Engineering a nanobody against a flavodoxin-like protein

The target is a flavodoxin-like fold domain-containing protein from Bacteroidales, and the sequence used may be just one domain of it. The site comprises an exposed β-strand and the helices and loops beside it.

Target sequence: MVTIVFAHPWHGSFNKAILDAIIDEYDNNNVAYEVLDLHKDNFNPVFTEDELSVYNKGKVLDPLILRYQQVIKKSDKMIFIFPNWWNTMPAILKGFFDKVLLKDFAFNYEGGFNALLDIEQSLIITTSEHPSPNFKNTIENGLIGDMLKPVGIRNSVWLSCEGTSKGTDEMRESFIDLVKQAIR

Starting nanobody: QVQLVESGGGLVQAGGSLRLSCAVSGRTSSTFSVGWFRQAPGKEREFVATIFWINGYTLYADSVKGRFTISRDTAKNMVFLQMNSLKIEDTALYYCAVSLSVRLSSEGYGGDYDYWGQGTQVTVSS

Folding the sequences together gives this model.
Amino acid sequence: MVTIVFAHPWHGSFNKAILDAIIDEYDNNNVAYEVLDLHKDNFNPVFTEDELSVYNKGKVLDPLILRYQQVIKKSDKMIFIFPNWWNTMPAILKGFFDKVLLKDFAFNYEGGFNALLDIEQSLIITTSEHPSPNFKNTIENGLIGDMLKPVGIRNSVWLSCEGTSKGTDEMRESFIDLVKQAIR
Amino acid sequence: QVQLVESGGGLVQAGGSLRLSCAVSGRTSSTFSVGWFRQAPGKEREFVATIFWINGYTLYADSVKGRFTISRDTAKNMVFLQMNSLKIEDTALYYCAVSLSVRLSSEGYGGDYDYWGQGTQVTVSS
Repeated sequence: MVTIVFAHPWHGSFNKAILDAIIDEYDNNNVAYEVLDLHKDNFNPVFTEDELSVYNKGKVLDPLILRYQQVIKKSDKMIFIFPNWWNTMPAILKGFFDKVLLKDFAFNYEGGFNALLDIEQSLIITTSEHPSPNFKNTIENGLIGDMLKPVGIRNSVWLSCEGTSKGTDEMRESFIDLVKQAIR
Repeated sequence: QVQLVESGGGLVQAGGSLRLSCAVSGRTSSTFSVGWFRQAPGKEREFVATIFWINGYTLYADSVKGRFTISRDTAKNMVFLQMNSLKIEDTALYYCAVSLSVRLSSEGYGGDYDYWGQGTQVTVSS
């Protein structure tokens, strides 16, 4: 099963067009998937005081987070779709990592740090309004190296469409084709 | 480890043609791109063309658009740069490069390329 984490508030966006293309490809090929649409689900990205009070006990108070964890546990592949905001991910996606990939779900400390997830593949799909050469470090070292790999989300591939504010329909169509080929 | 070997450089008269080749080995997936860059003496390395391996989509620098064609042979793991209507200003050391992250943009970023060949010299005489 594939878990798709979607972090864009606007359903008319190019990010949504990418999501729709993936869904269409998976539906046509009978691939099982779940979409975690963070904005549509009203996911709260900010830790509350109550959540922090039970953090070290491995407790999750928000039922939405429990649902997300259950979906992720069934997955052998993850796809992340988000825009480049300020050379990083949107705040809501950062909150996903903060509040979903918790101790005793994604990692533990039993004889040292241990990954608890076993996800063979991940695909990171980003869009940038402008050319963003420094974003490579954020994705490869930050997200892939320091956030995904340590918890057992492996073999990440990054697809990026840059300069979308001045892009042509041909550029956008070509990128969607790249995405459709990459998920096959 | 990805390894790149360029060939096909040489001396050619202005208006002539050359075909460069890049043999790509050691790759682990099809989600990569192959680019050509060039560096003339005393100048900075500049983008020439790129091809996305998985679907064959191509991008060209404005200075070569209409004269150069990048292509791939997936069976032989080869990328080619067909250079037509060569000009003296095309004289440069031409490099093949691979990016393991697939970044589609209106121009190639040299910093995005993870592996580089040794280069093959192209010299255009009048």

Both chains are numbered sequentially, without an antibody numbering scheme. All structures and outcomes here are computed predictions, and no binding has been measured.

In the starting model, the nanobody's CDR3 loop pairs with the target strand from Trp158 to Glu162 through backbone hydrogen bonds. CDR2 lies against the target helix bearing Ser174 to Ala182, with CDR1 alongside. Every mutation is in the nanobody. Each variant is built on and compared with the current lead, initially the starting design.

The first variant, I54K with Y109D, is a much poorer predicted binder. Ile54 in CDR2 packs against target Gln181 and Ala182, while Tyr109 in CDR3 hydrogen-bonds to target Glu162. The variant cannot be placed reliably, but lysine may suit the nonpolar contact badly, and aspartate could repel the glutamate.

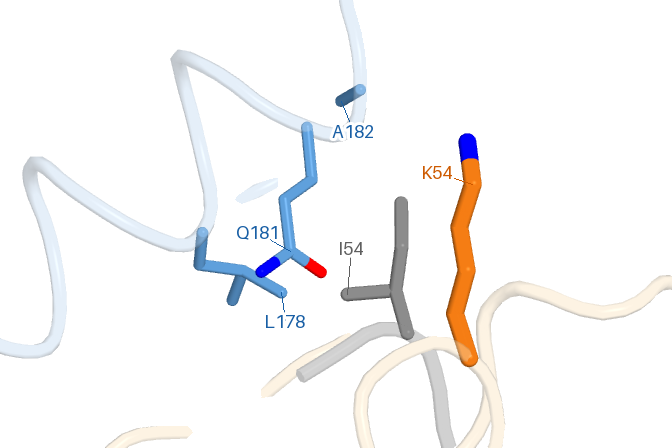
I54K beside target Leu178, Gln181 and Ala182, with the old side chain gray, the new one orange and target residues blue. The close-ups each come from a single predicted structure, whose polar contacts are dashed; only those that persist from model to model count as bonds in the text.

Combining T31I, L104P and E107Q is predicted to be severely damaging. No dependable complex emerges. The main suspect is position 104, where leucine rests against target Met171, Ser174, Phe175 and Leu178 while its backbone bonds to Ser160 and Glu162. Proline lacks the amide hydrogen used in strand pairing, although the other mutations may contribute.

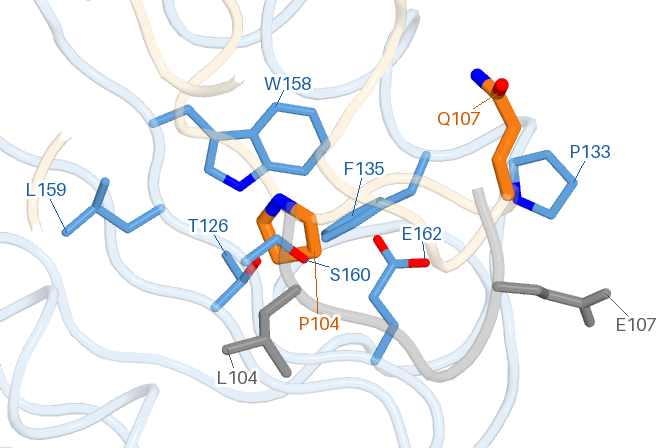
L104P and E107Q laid onto the earlier design's pose, with target Leu159, Ser160 and Glu162 among the residues drawn.

N55G with S101W gives a far poorer predicted binder, whose position is uncertain. In the lead, Asn55 hydrogen-bonds to target Asp177, and Ser101 to target Glu140. Glycine has no side chain to make the first bond, and tryptophan may be too bulky beside target Trp158.

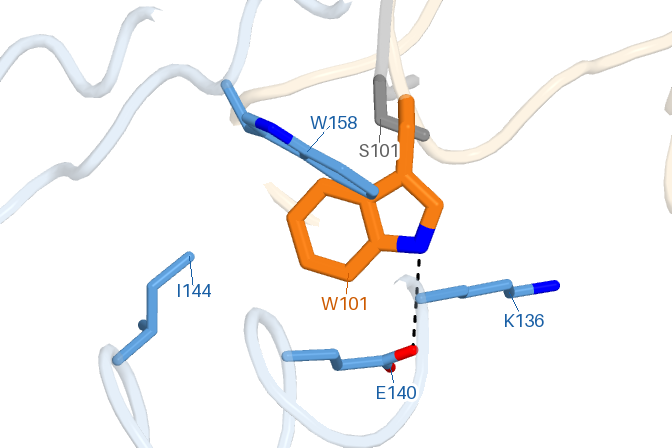
S101W near target Lys136, Glu140 and Trp158.

The pair L104F and E107Q is predicted to be tolerated, leaving the lead unchanged. Phe104 keeps leucine's backbone bonds and packing partners and also reaches target Cys161, so this largely hydrophobic patch appears to have room for a ring. Position 107 gives up only a glancing contact with target Pro131.

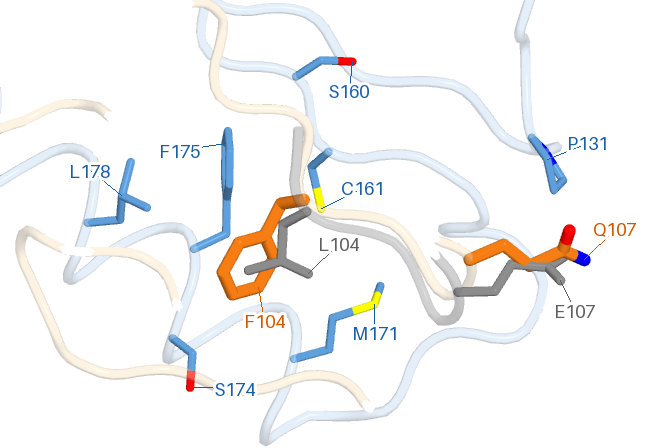
L104F and E107Q with target Pro131, Cys161, Met171, Phe175 and Leu178.

Together, N55G, S101G and L104I are predicted to be highly damaging. The model finds no convincing placement. The glycines remove the side chains that bond to target Asp177 and Glu140 and may make the loops too flexible, while isoleucine, which branches close to the backbone, may fit the hydrophobic patch less well than leucine.

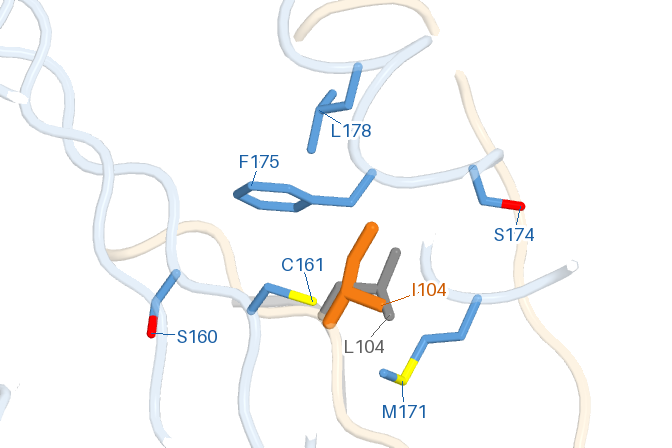
L104I beside target Met171, Phe175 and Leu178.

The variant carrying T58A and S105R is a better predicted binder and becomes the current lead. Ser105 only brushes target Glu162, whereas Arg105 packs against it and forms a salt bridge. Position 58 makes no lasting contact as either residue, so the charge pair is the likelier cause. The gain comes despite the loss of hydrogen bonds from the nanobody's Ser101 and Tyr109.

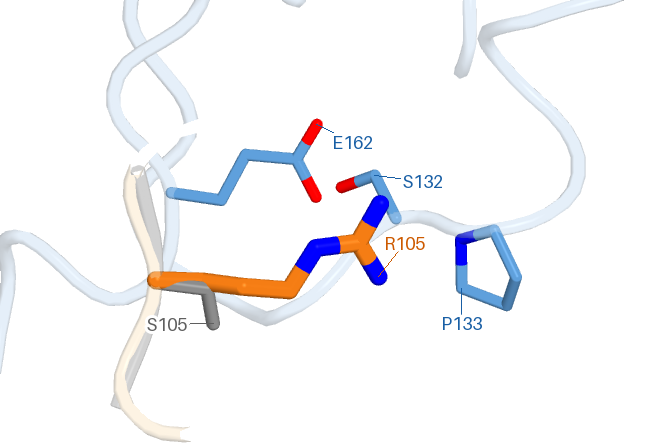
S105R with target Ser132, Pro133 and Glu162.

T31L with D112Y produces a much poorer predicted binder. Thr31 in CDR1 packs against target Val157, and Asp112 in CDR3 grazes target Lys136. Larger side chains might crowd these spots, and tyrosine removes a negative charge near the lysine, but without a trustworthy complex the cause stays open.

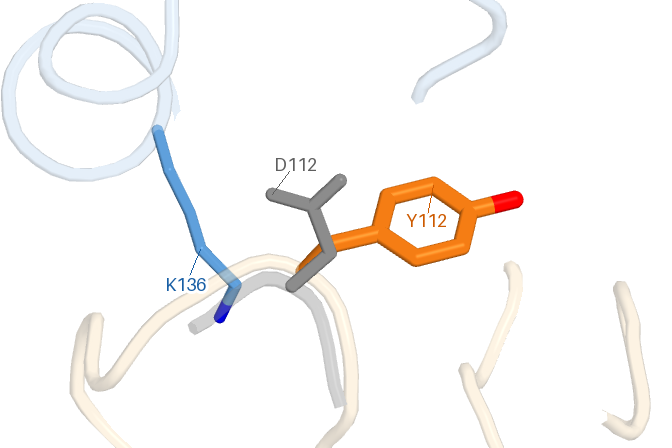
D112Y laid onto the earlier design's pose, next to target Lys136.

Introducing R103Y, Y109N and D114K is predicted to be very damaging. The variant has no well-defined position, and it lacks the charges behind the lead's salt bridges from Arg103 to target Glu162 and from Asp114 to target Lys136. Lys114 could also repel that lysine. Tyr109 has no stable contact to lose in this lead.

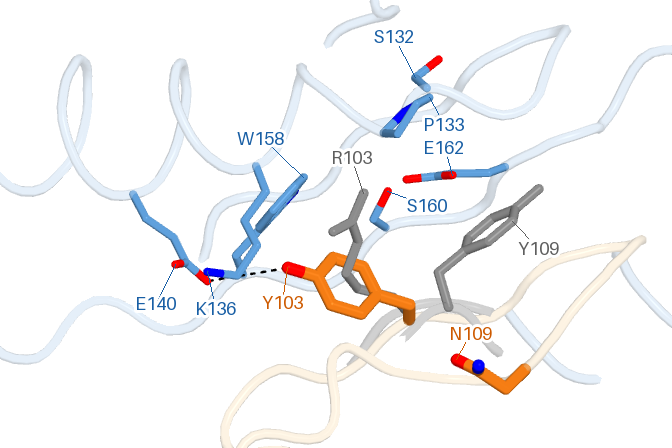
R103Y and Y109N near target Ser132, Trp158 and Glu162.

With R105S, G111L and D112N, the nanobody is a far poorer predicted binder. Ser105 cannot keep the salt bridge to target Glu162. Asn112 packs against target Lys136, but Leu111 finds no partner. The nanobody also shifts, breaking the bond from Asn55 to target Asp177, so the harm seems to extend beyond CDR3.

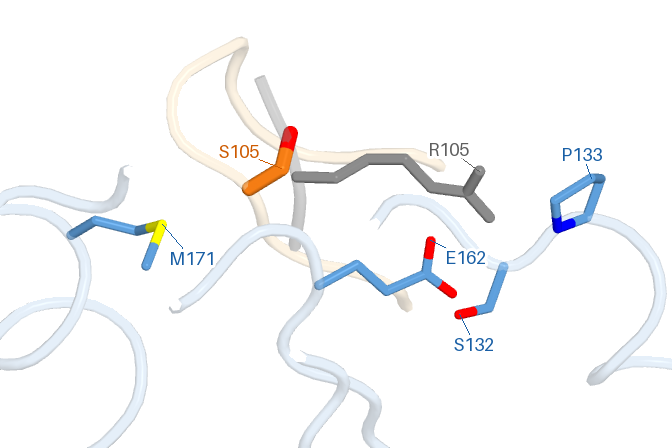
R105S beside target Glu162 and Met171.

The single mutation S33T is predicted to be advantageous, and this variant takes over as the current lead. Neither serine nor threonine at this CDR1 position touches the target consistently, so the contacts do not explain the gain. The added methyl group might help support the binding loops.

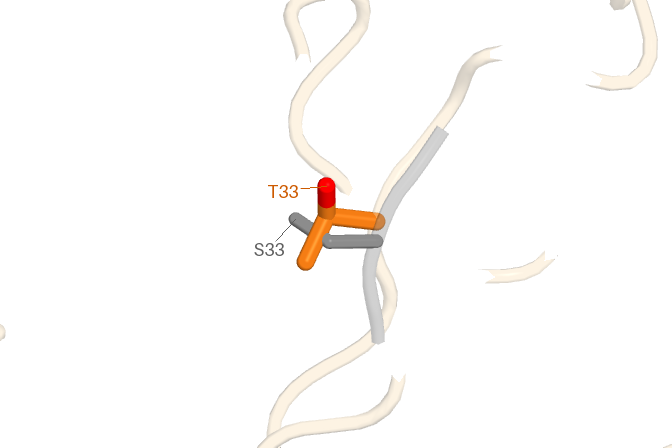
S33T, with no target residue close enough to be drawn.

A variant with I54R, L104I and R105S is a much poorer predicted binder. Arg54 abandons target Gln181 and Ala182. Ile104 keeps the strand pairing but no longer packs against target Met171 or Ser174, and Ser105 forfeits the salt bridge. The nanobody moves and again loses its bond to target Asp177, suggesting that strand pairing alone cannot fix its orientation.

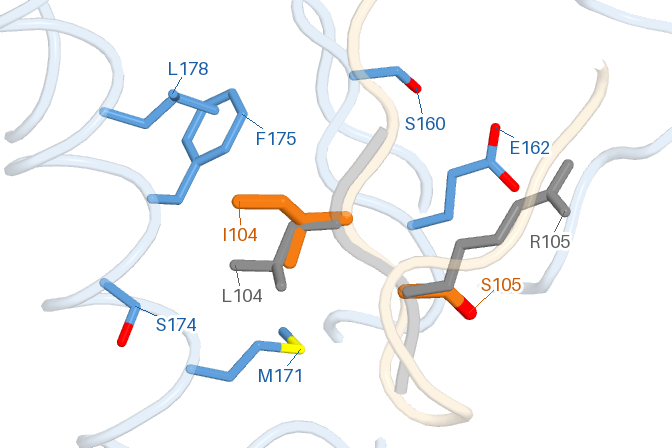
L104I and R105S with target Glu162, Met171, Phe175 and Leu178.

Making R103A and S106G together is predicted to be strongly damaging. In the lead, Arg103 lies against target Trp158 and pairs with Glu162, while Ser106 hydrogen-bonds to the target backbone at Glu162 and Gly163. The variant yields no reliable complex; trimming both side chains plausibly removes contacts and loosens CDR3.

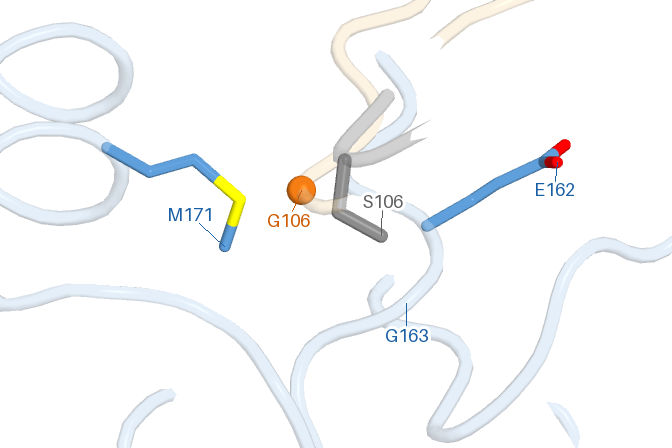
S106G near target Glu162, Gly163 and Met171.

The combination of G56D, R105S and E107M is also a far poorer predicted binder. Neither Asp56 nor Met107 engages the target, and the salt bridge from position 105 disappears. So do the bond from Asn55 to target Asp177 and the packing of Leu104 against target Leu178. Replacing glycine may distort CDR2, though its effect cannot be separated from the others.

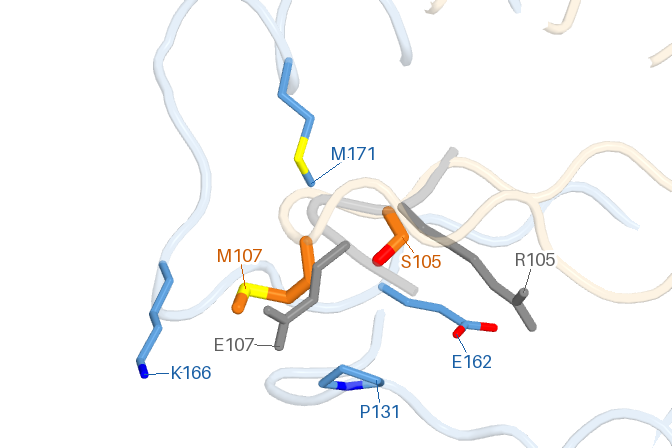
R105S and E107M with target Pro131, Glu162, Lys166 and Met171.

N55S with R103L is predicted to be severely damaging. Ser55, shorter than asparagine, makes no bond to target Asp177. Leu103 packs against target Ser160 instead of Trp158 and has no charge to offer Glu162. Either loss could account for the result.

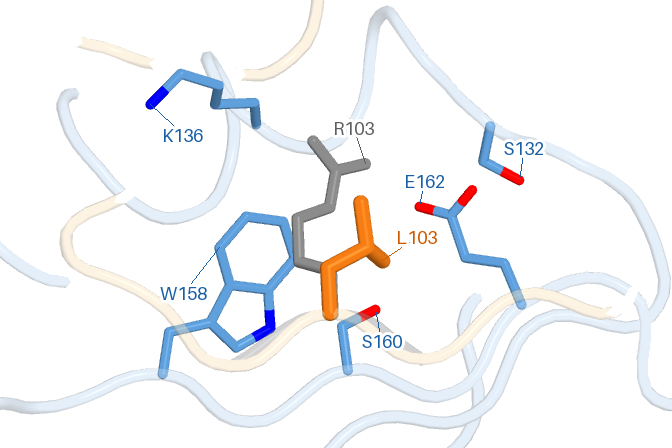
R103L among target Trp158, Ser160 and Glu162.

Bringing together T31V, I54V and Y57S gives a better predicted binder, which becomes the current lead. Val31 keeps threonine's contacts with target Val157 and Ala182 and adds Leu159; a methyl in place of a hydroxyl should suit these nonpolar neighbors. Val54 still packs against target Gln181 and Ala182, while Ser57 gives up tyrosine's contact with Ser174. Elsewhere, Arg103 regains a hydrogen bond to the backbone of target Ser132. No one mutation can be credited.

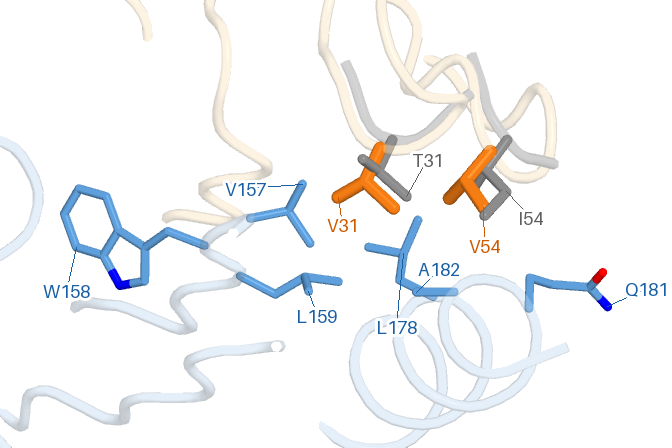
T31V and I54V with target Val157, Leu159, Gln181 and Ala182.

Adding V54I, L104F and E107Q yields a much poorer predicted binder. Phe104 packs much as it did before, but Ile54 makes no lasting contact, and Ser106 loses touch with target Met171. Isoleucine served in earlier leads, where the other two mutations were once tolerated alongside it, so the effect seems to depend on the surrounding sequence.

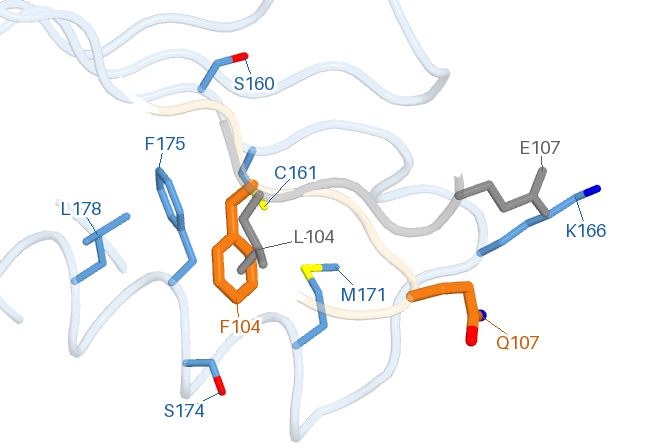
L104F and E107Q near target Cys161, Lys166, Met171 and Phe175.

On its own, S106L is predicted to be tolerated, and the lead stays as it is. Leu106 still packs against target Met171 but loses serine's hydrogen bonds to Glu162 and Gly163. New packing, of Leu104 against target Cys161 and Tyr109 against target Pro133, may compensate.

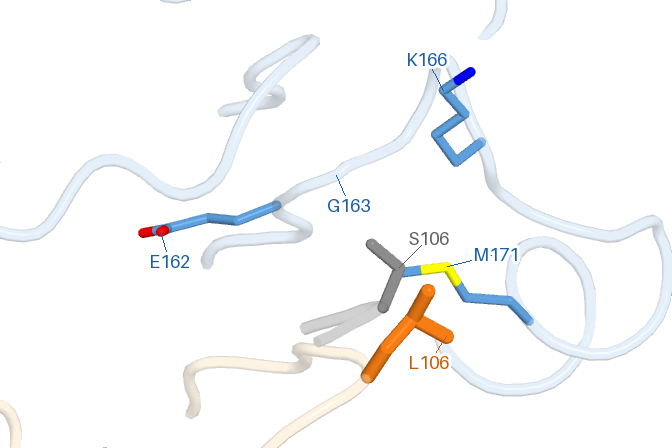
S106L beside target Glu162, Gly163 and Met171.

The best design overall carries T31V, S33T, I54V, Y57S, T58A and S105R. It is a far better predicted binder than the starting nanobody, and its interface is modelled with confidence.

Final sequence: QVQLVESGGGLVQAGGSLRLSCAVSGRTSSVFTVGWFRQAPGKEREFVATIFWVNGSALYADSVKGRFTISRDTAKNMVFLQMNSLKIEDTALYYCAVSLSVRLRSEGYGGDYDYWGQGTQVTVSS

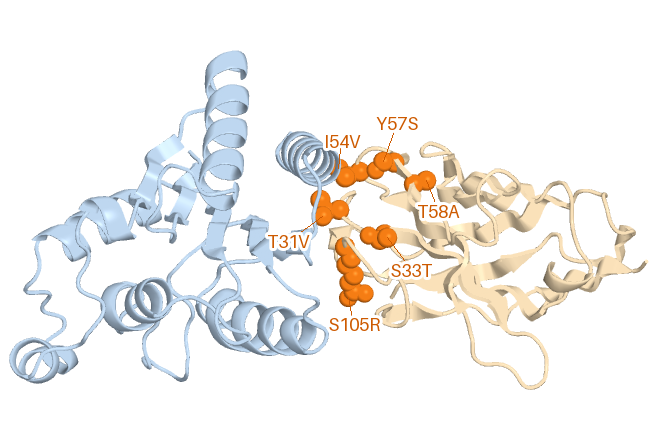
The final complex, with the target pale blue, the nanobody pale orange and side chains that differ from the start as orange spheres.

For this target, the predictions favor a CDR3 that pairs with the exposed strand through the backbones of Val102 and Leu104. Position 104 calls for a hydrophobic side chain against target Met171, Phe175 and Leu178, with leucine the most dependable and phenylalanine acceptable in one background. Arginines at 103 and 105 complement target Glu162, Asp114 pairs with target Lys136, and position 106 accepts serine or leucine. In CDR1 and CDR2, the predictions favor compact nonpolar residues at 31 and 54 around target Ala182, threonine at 33, and asparagine at 55 to reach target Asp177.

The changes to avoid, on the evidence of variants carrying several mutations at once, are a positive charge at 54 or 114, proline or isoleucine at 104, glycine at 55, 101 or 106, and the loss of either arginine facing target Glu162.